Engineer: The target is a putative quinol monooxygenase from Vibrio, possibly a single domain of it: MYAVIVNFDIVPDEFDAFLPQMKANANASLQEPQCEQFDVCWNEGENTVFLYELYHSEEAFQFHLETAHFKHFNETTHHMISGKRITCFSQVHQNTRSDNS

The starting antibody Fv, numbered sequentially along each chain, is: VH: QVQLVQSGGEVKKPGASVKVSCKASGYSITNMRLSWVRQAPGQGLEWMGWIIKYIDKEKYAQKVQGRVSMTIDTHTSTANMELRSLRSDDTAVYYCAKLNDYEDDPNDPYGKNVWGQGTTVTVSS VL: DVVMTQSPLSLPVTLGQPASISCRSSQSVQFAEDLYLLSWFQQRPGQSPRRLIYKASDRASGVPDRFSGSGSGTDFTLKISRVEAEDVGVYYCMQMLKTPYTFGGGTKVEIK

Co-folded model of the target and the binder:
Amino acid sequence: MYAVIVNFDIVPDEFDAFLPQMKANANASLQEPQCEQFDVCWNEGENTVFLYELYHSEEAFQFHLETAHFKHFNETTHHMISGKRITCFSQVHQNTRSDNS
Amino acid sequence: QVQLVQSGGEVKKPGASVKVSCKASGYSITNMRLSWVRQAPGQGLEWMGWIIKYIDKEKYAQKVQGRVSMTIDTHTSTANMELRSLRSDDTAVYYCAKLNDYEDDPNDPYGKNVWGQGTTVTVSS
Amino acid sequence: DVVMTQSPLSLPVTLGQPASISCRSSQSVQFAEDLYLLSWFQQRPGQSPRRLIYKASDRASGVPDRFSGSGSGTDFTLKISRVEAEDVGVYYCMQMLKTPYTFGGGTKVEIK
């Protein structure tokens, strides 16, 4: 497993336009064959968005960066973002409830 | 059209360093998985590493680890590969290449694999 | 490292005849079910490589339909249905599943 943490600082006037684009990218990312989890977190009244992304491997994260949905997200939102920090973890102790699907 | 245009050939002595540049146009260099690949005379292709500026990460082949640095200057849309402590077996044509896993859309220029024209580096005493 | 072994090393062919190039990986290059991160490149004399095939069997944009790729597991094949004079060059397979990314040793296609 390979974890990716992303923190976005969003231009205040752009937050309401950014969030739907990020949610669409997150939904599409879960259709990728090797994307396990993609959570979008925020607090109302703050101009920050937190992502928790979990992939089967580092190569799965590289694959994600080349998807049409990621490229579309990046093209449509780059001007809305005032800061971005990405942290990657190659060791993950995944602790999830038993799968009921 | 995505294009990668490289700096000119160089002749170096053993122990020196070389910096090969690669200027991107037609697509944001920040979003590329930009690889460096070399080819010794009469030999096959050898992957040296990649850099992805969007995530601020580099990965180097073990064989060149410790001697190579890959950087991207987003302002000039230029990638640089520096190889230090040159040896005669570093004589090769060096390519920068946008090496993608696949093409999502045949009309999407971002999915295409693109290679620079190559830069000949000769290491001789 | 994943070792990519190509055969033959040299392939003389008659114009208009088919050609077939084999590539074997020392370990699986499977990314997902029915998805292999295996590409084929062509390098014409004096030129940079260009991609012909990605994902083992998908033809890159602008590549003639006489080029096809197939295979699964660790065994892959590039076929040229009818060799043309412009097909002279060296062909390489490449895996992009695990770093370091590795190429096969190349297959030189020549017209005899």

Analyst: All structures and effects here are model predictions, untested by experiment.

Engineer: Does heavy-chain Y54F/I55L/L99V/Y110T weaken binding?

Analyst: Yes, the predictions say so. In CDR-H2, Y54 lies against target L65, F70, K84 and I86, with a backbone hydrogen bond to K84. F54 loses K84, and neighbouring L55 loses target L65. A looser fit on this largely hydrophobic patch may outweigh T110's new backbone bond to target K71.

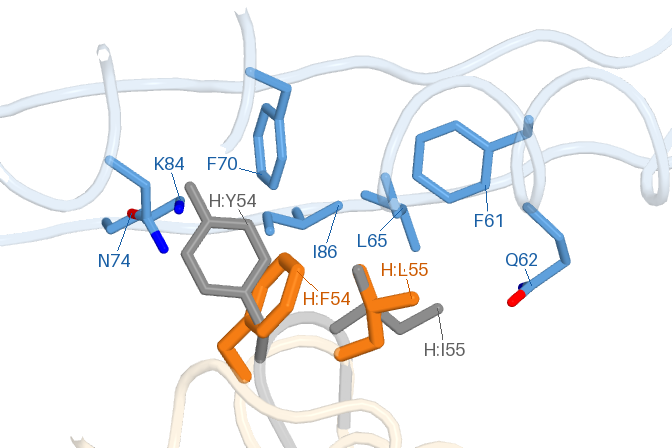
Heavy-chain Y54F/I55L beside target L65, F70, K84 and I86, with old side chains gray, new ones orange and target residues blue. The close-ups each come from a single predicted structure, whose polar contacts are dashed; a bond that most other predictions lack is treated as absent in the text.

Engineer: How would you classify binding with heavy-chain K53H and light-chain L37F?

Analyst: Decreased, as modelled, so the starting design stays. Neither residue at 53 engages the target. F37 reaches target F63, but heavy-chain D101 and Y102 lose packing against target E66, which may cancel that gain.

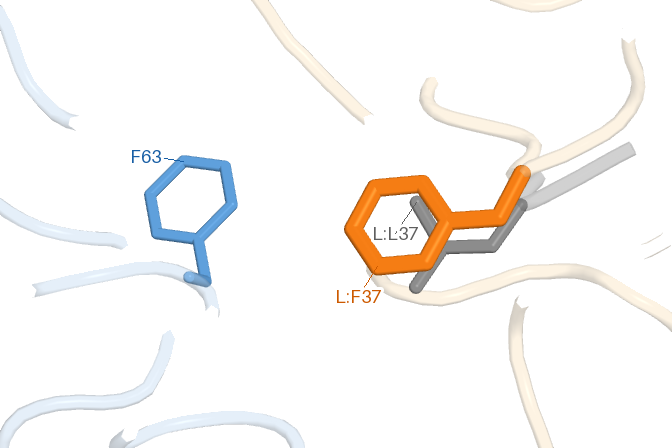
Light-chain L37F beside target F63.

Engineer: Does heavy-chain Y54K/K59L with light-chain L35I/T99I improve binding, or is it a liability?

Analyst: It's a large predicted liability, and the complex can't be placed reliably. Y54K would put a positive charge on the hydrophobic patch near target K84, and K59L removes a salt bridge to target E58. Either could be responsible.

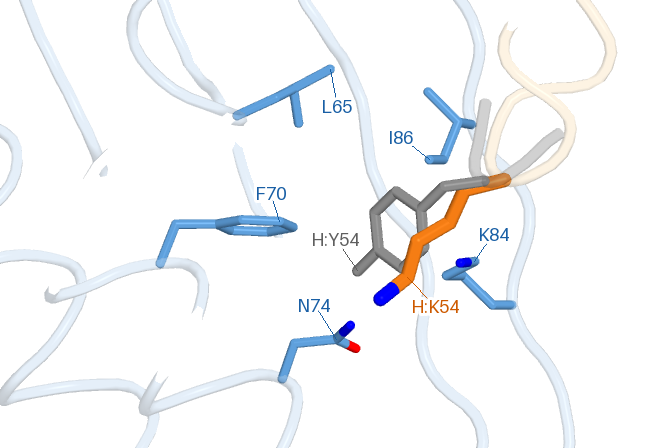
Heavy-chain Y54K, overlaid on the earlier pose, near target L65, F70, K84 and I86.

Engineer: Does heavy-chain D101N/Y110A weaken binding?

Analyst: No, it's predicted to strengthen it, and becomes the running best. In CDR-H3, D101 sits close to the like charge of target E66. Neutral N101 keeps the backbone bond to E66 and hydrogen-bonds to target E59. Small A110 settles against target K71, which tyrosine only grazes. Less repulsion and a closer fit may both contribute.

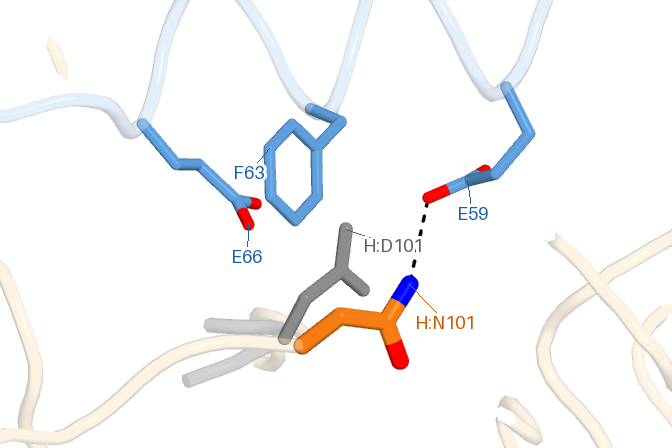
Heavy-chain D101N among target E59, F63 and E66.

Engineer: Is binding increased, decreased or unchanged by heavy-chain N31Y with light-chain F31H/A32G/M96L?

Analyst: Sharply decreased, in the predictions. Heavy-chain Y31 trades a hydrogen bond to target N74 for simple packing. In CDR-L1, H31 loses phenylalanine's contact with target E59 and backbone bond to Q34, while G32 scarcely reaches target P33. These losses probably add up.

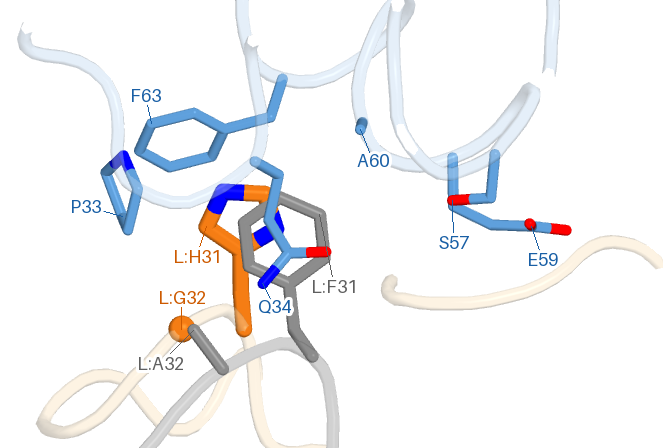
Light-chain F31H/A32G near target P33, Q34, E59 and F63.

Engineer: Is heavy-chain L99H/N101R with light-chain A32I an improvement or a liability?

Analyst: A predicted liability. R101 forms salt bridges with target E59 and E66, and I32 adds packing on target Q34. However, heavy-chain R33 loses its bridge to E59, and heavy-chain Y54 leaves target L65. The arginines may be competing for the same acidic surface.

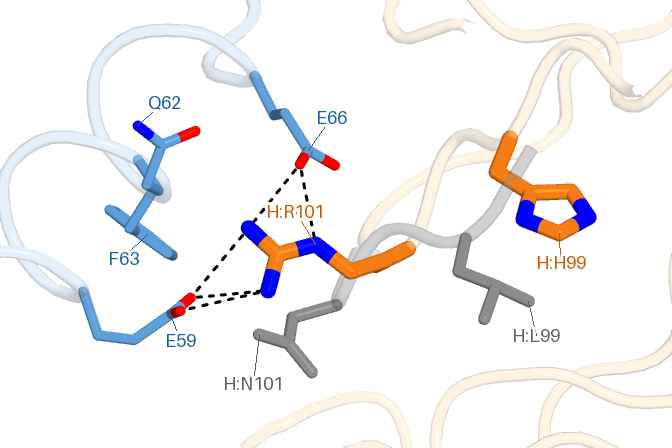
Heavy-chain L99H/N101R near target E59, Q62 and E66.

Engineer: Does heavy-chain R33V with light-chain A32M weaken binding?

Analyst: Yes, modelled binding falls steeply. R33, in CDR-H1, pairs with target E59 and E66 and rests on Q62. Short, uncharged valine only brushes Q62. M32 meets target P33 just as alanine does, so the missing arginine is the likelier cause.

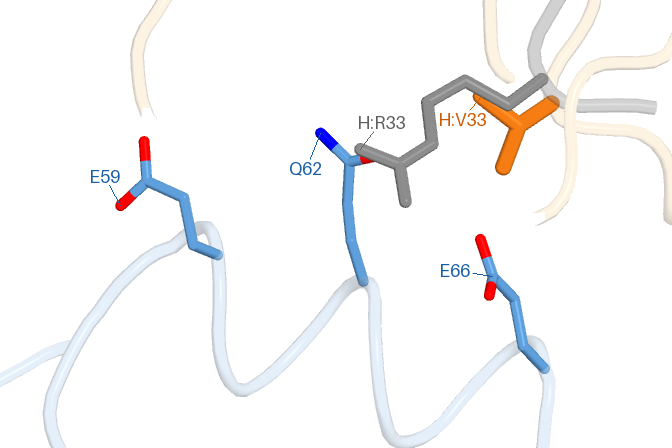
Heavy-chain R33V facing target E59, Q62 and E66.

Engineer: How would you classify heavy-chain I52E/N100D/Y102D?

Analyst: Predicted binding is about unchanged, so the running best stays. E52 reaches target L65, D100 adds a salt bridge to target K71, and D102 bonds to the backbone of target A68. Heavy-chain R33 and N101 both lose target E59, perhaps offsetting the gains.

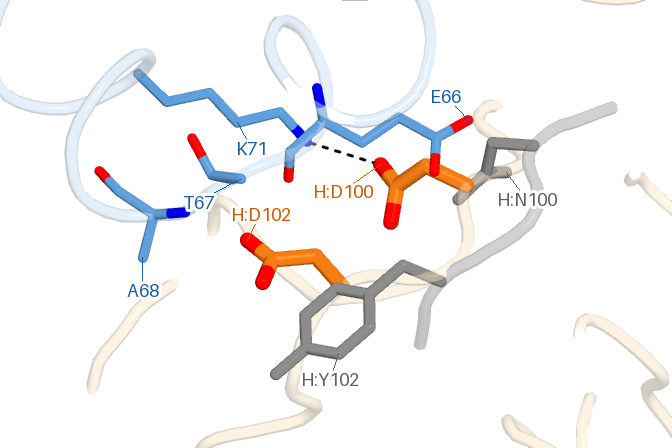
Heavy-chain N100D/Y102D beside target E66, T67, A68 and K71.

Engineer: Does heavy-chain R33Q/A110Y help, or is it a liability?

Analyst: It's a major liability in the model. Glutamine is polar but cannot replace arginine's salt bridges to target E59 and E66. Y110 also exchanges packing on target K71 for a backbone bond. Together with the valine result, this suggests position 33 needs its long, positive side chain.

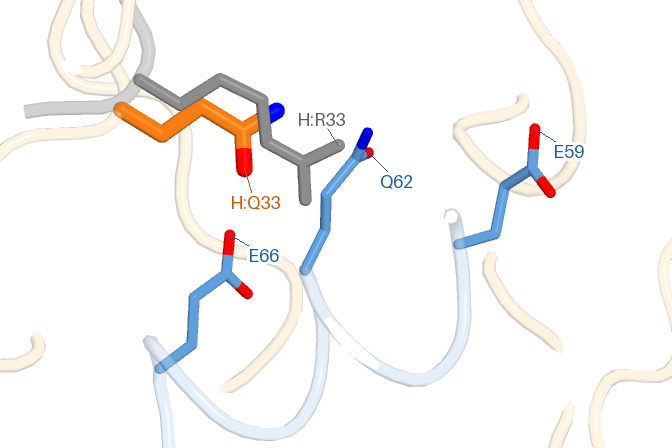
Heavy-chain R33Q facing target E59, Q62 and E66.

Engineer: Does heavy-chain I52E/K53H/Y102D weaken binding?

Analyst: No, predicted binding strengthens, making this the running best. E52 lies against target L65, and heavy-chain N31 and R33 gain bonds to the backbones of target K71 and Q62, respectively. Yet H53 makes no lasting contact and D102 only skims target F63. The contacts don't clearly explain why this beats the similar mutant carrying N100D instead of K53H.

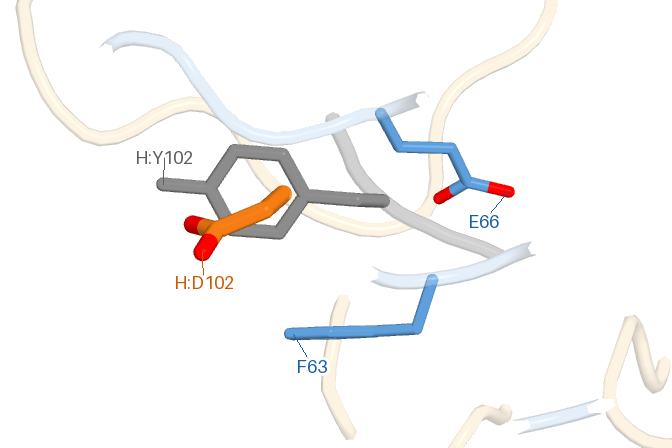
Heavy-chain Y102D near target F63 and E66.

Engineer: Classify binding for heavy-chain Y54F/D108E with light-chain F31Y/L35G.

Analyst: Decreased, as computed. F54 keeps most of tyrosine's contacts but loses target L65. Y31 preserves the ring's packing and adds a backbone bond to target Q34, while E108 and G35 lose faint contacts. Heavy-chain N100 and A110 lose their hydrogen bonds to target K71, so a looser CDR-H3 may be the cost.

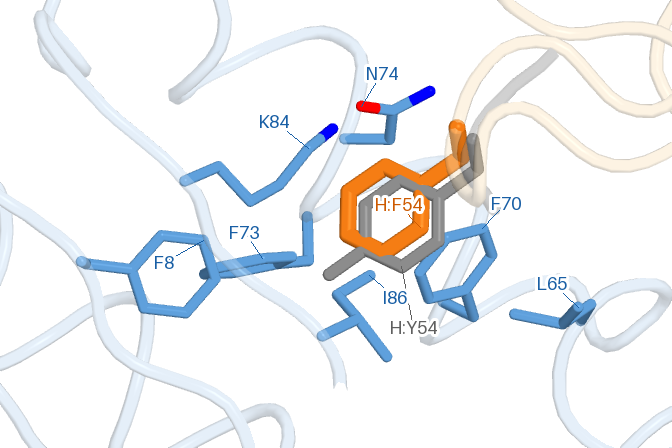
Heavy-chain Y54F among target L65, F70, N74, K84 and I86.

Engineer: Is heavy-chain Y27W/Y54F/N100D with light-chain L37F an improvement or a liability?

Analyst: A predicted improvement, and the new running best. W27's larger ring covers target K71 and H72, where tyrosine hardly reaches. D100 turns a hydrogen bond to K71 into a salt bridge and packs against target E66. F54 retains all of tyrosine's contacts this time, and F37, like leucine, meets target F63. The gains around K71 are a plausible explanation, though no replacement is isolated.

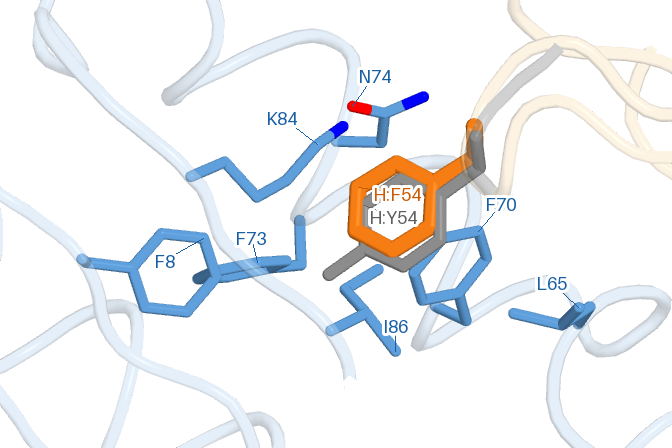
Heavy-chain Y54F against target L65, F70, K84 and I86.

Engineer: Does heavy-chain D102S with light-chain F31H/F37Y/Y101G weaken binding?

Analyst: Yes, it's expected to. H31 loses target P33, Q34 and A60, and Y37 slips away from target F63. S102 finds hydrogen bonds to target E66 and K71 but gives up T67 and A68, and heavy-chain R33 loses its hydrogen bonds to target Q62. The more polar light-chain rings may suit this surface less well.

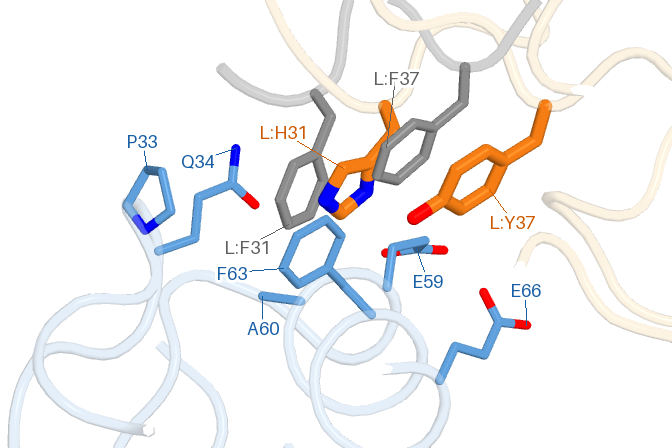
Light-chain F31H/F37Y near target P33, Q34, A60 and F63.

Engineer: Is binding increased, decreased or unchanged with heavy-chain N31Y/F54L and light-chain F31Q?

Analyst: Greatly decreased in the prediction, with no dependable pose. The mutant removes the asparagine that bonds to target K71 and N74, the ring on target F70, and the ring on target F63. Each loss could matter, and their shares can't be separated.

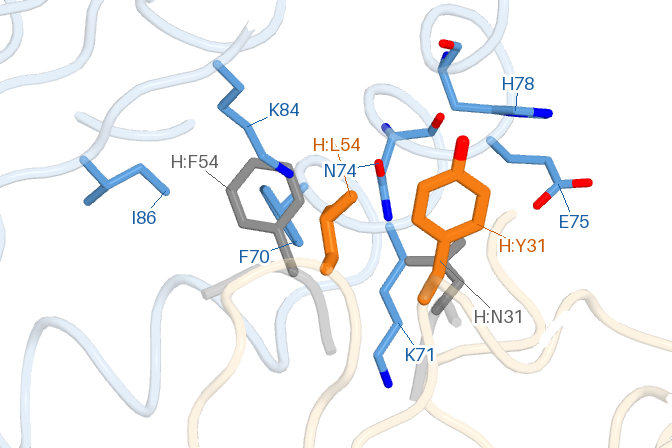
Heavy-chain N31Y/F54L, overlaid on the earlier pose, near target F70, K71, N74 and I86.

Engineer: Does heavy-chain D102M with light-chain F31V improve binding, or is it a liability?

Analyst: It's a severe predicted liability. M102 spreads across target E66, T67, A68 and K71 but loses aspartate's bond to the A68 backbone. V31, apparently too small, abandons target P33, Q34, A60 and F63 for E59. Heavy-chain R33 also loses target Q62. Extra nonpolar bulk at 102 doesn't seem to compensate.

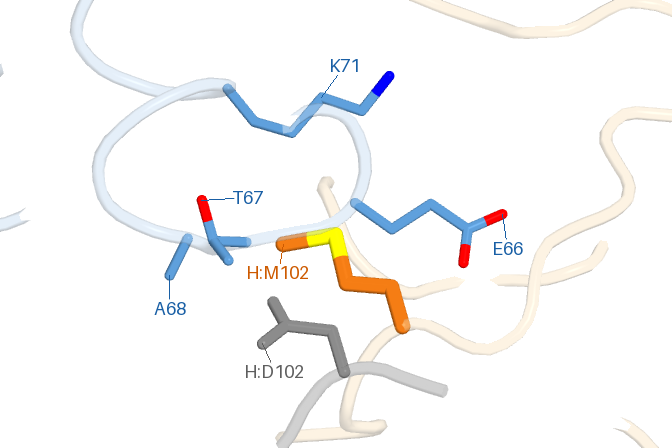
Heavy-chain D102M along target E66, T67, A68 and K71.

Engineer: Does heavy-chain F54Y/N101D/A110Y weaken binding?

Analyst: Yes, markedly, in the model. Y54 matches phenylalanine's contacts, and Y110 gains target E75 while losing A68. D101 loses asparagine's hold on target F63 and E66, and neighbouring D102 loses packing on target E66 and T67. Repulsion from E66 is a likely cause, although the bulkier residue at 110 may contribute.

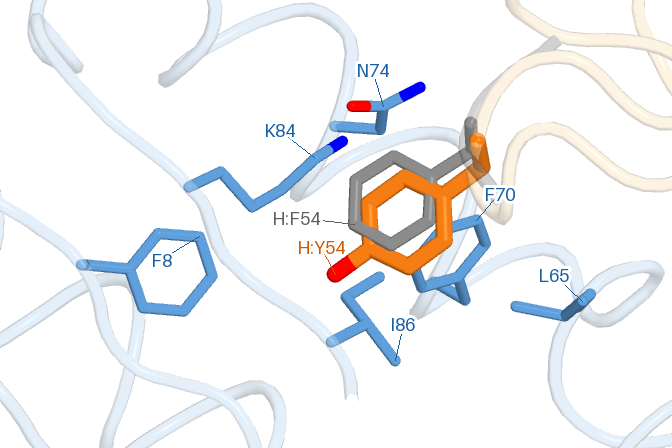
Heavy-chain F54Y among target L65, F70, K84 and I86.

Engineer: Which design is best overall?

Analyst: The one carrying heavy-chain Y27W/I52E/K53H/Y54F/N100D/D101N/Y102D/Y110A and light-chain L37F. It has a confidently modelled interface and is predicted to bind far better than the start: VH: QVQLVQSGGEVKKPGASVKVSCKASGWSITNMRLSWVRQAPGQGLEWMGWIEHFIDKEKYAQKVQGRVSMTIDTHTSTANMELRSLRSDDTAVYYCAKLDNDEDDPNDPAGKNVWGQGTTVTVSS VL: DVVMTQSPLSLPVTLGQPASISCRSSQSVQFAEDLYFLSWFQQRPGQSPRRLIYKASDRASGVPDRFSGSGSGTDFTLKISRVEAEDVGVYYCMQMLKTPYTFGGGTKVEIK

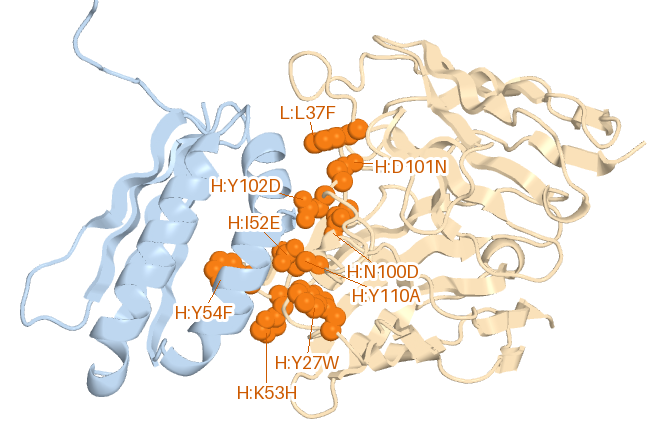
The final complex, with the target pale blue, the binder pale orange and side chains that differ from the start as orange spheres.

Engineer: What does this target want from a binder?

Analyst: The predictions favor matching charges along its helical surface. Heavy-chain R33 pairs with target E66, heavy-chain K57 and K59 with target E58, and heavy-chain D100 with target K71. Neutral asparagines suit heavy-chain 101, beside target E66, and heavy-chain 31, beside target N74. Heavy-chain D102 bonds to the target's A68 backbone.

They also favor rings for packing: phenylalanine or tyrosine at heavy-chain 54 on target L65, F70 and I86, supported by heavy-chain I55, and phenylalanine at light-chain 31 across target P33, Q34, A60 and F63. Around target K71, they favor large W27 and small A110 on the heavy chain.

They argue against removing heavy-chain R33, putting either charge at heavy-chain 101, restoring tyrosine at heavy-chain 110, or losing the rings at heavy-chain 54 and light-chain 31. Every mutant combines replacements, so these preferences are inferences.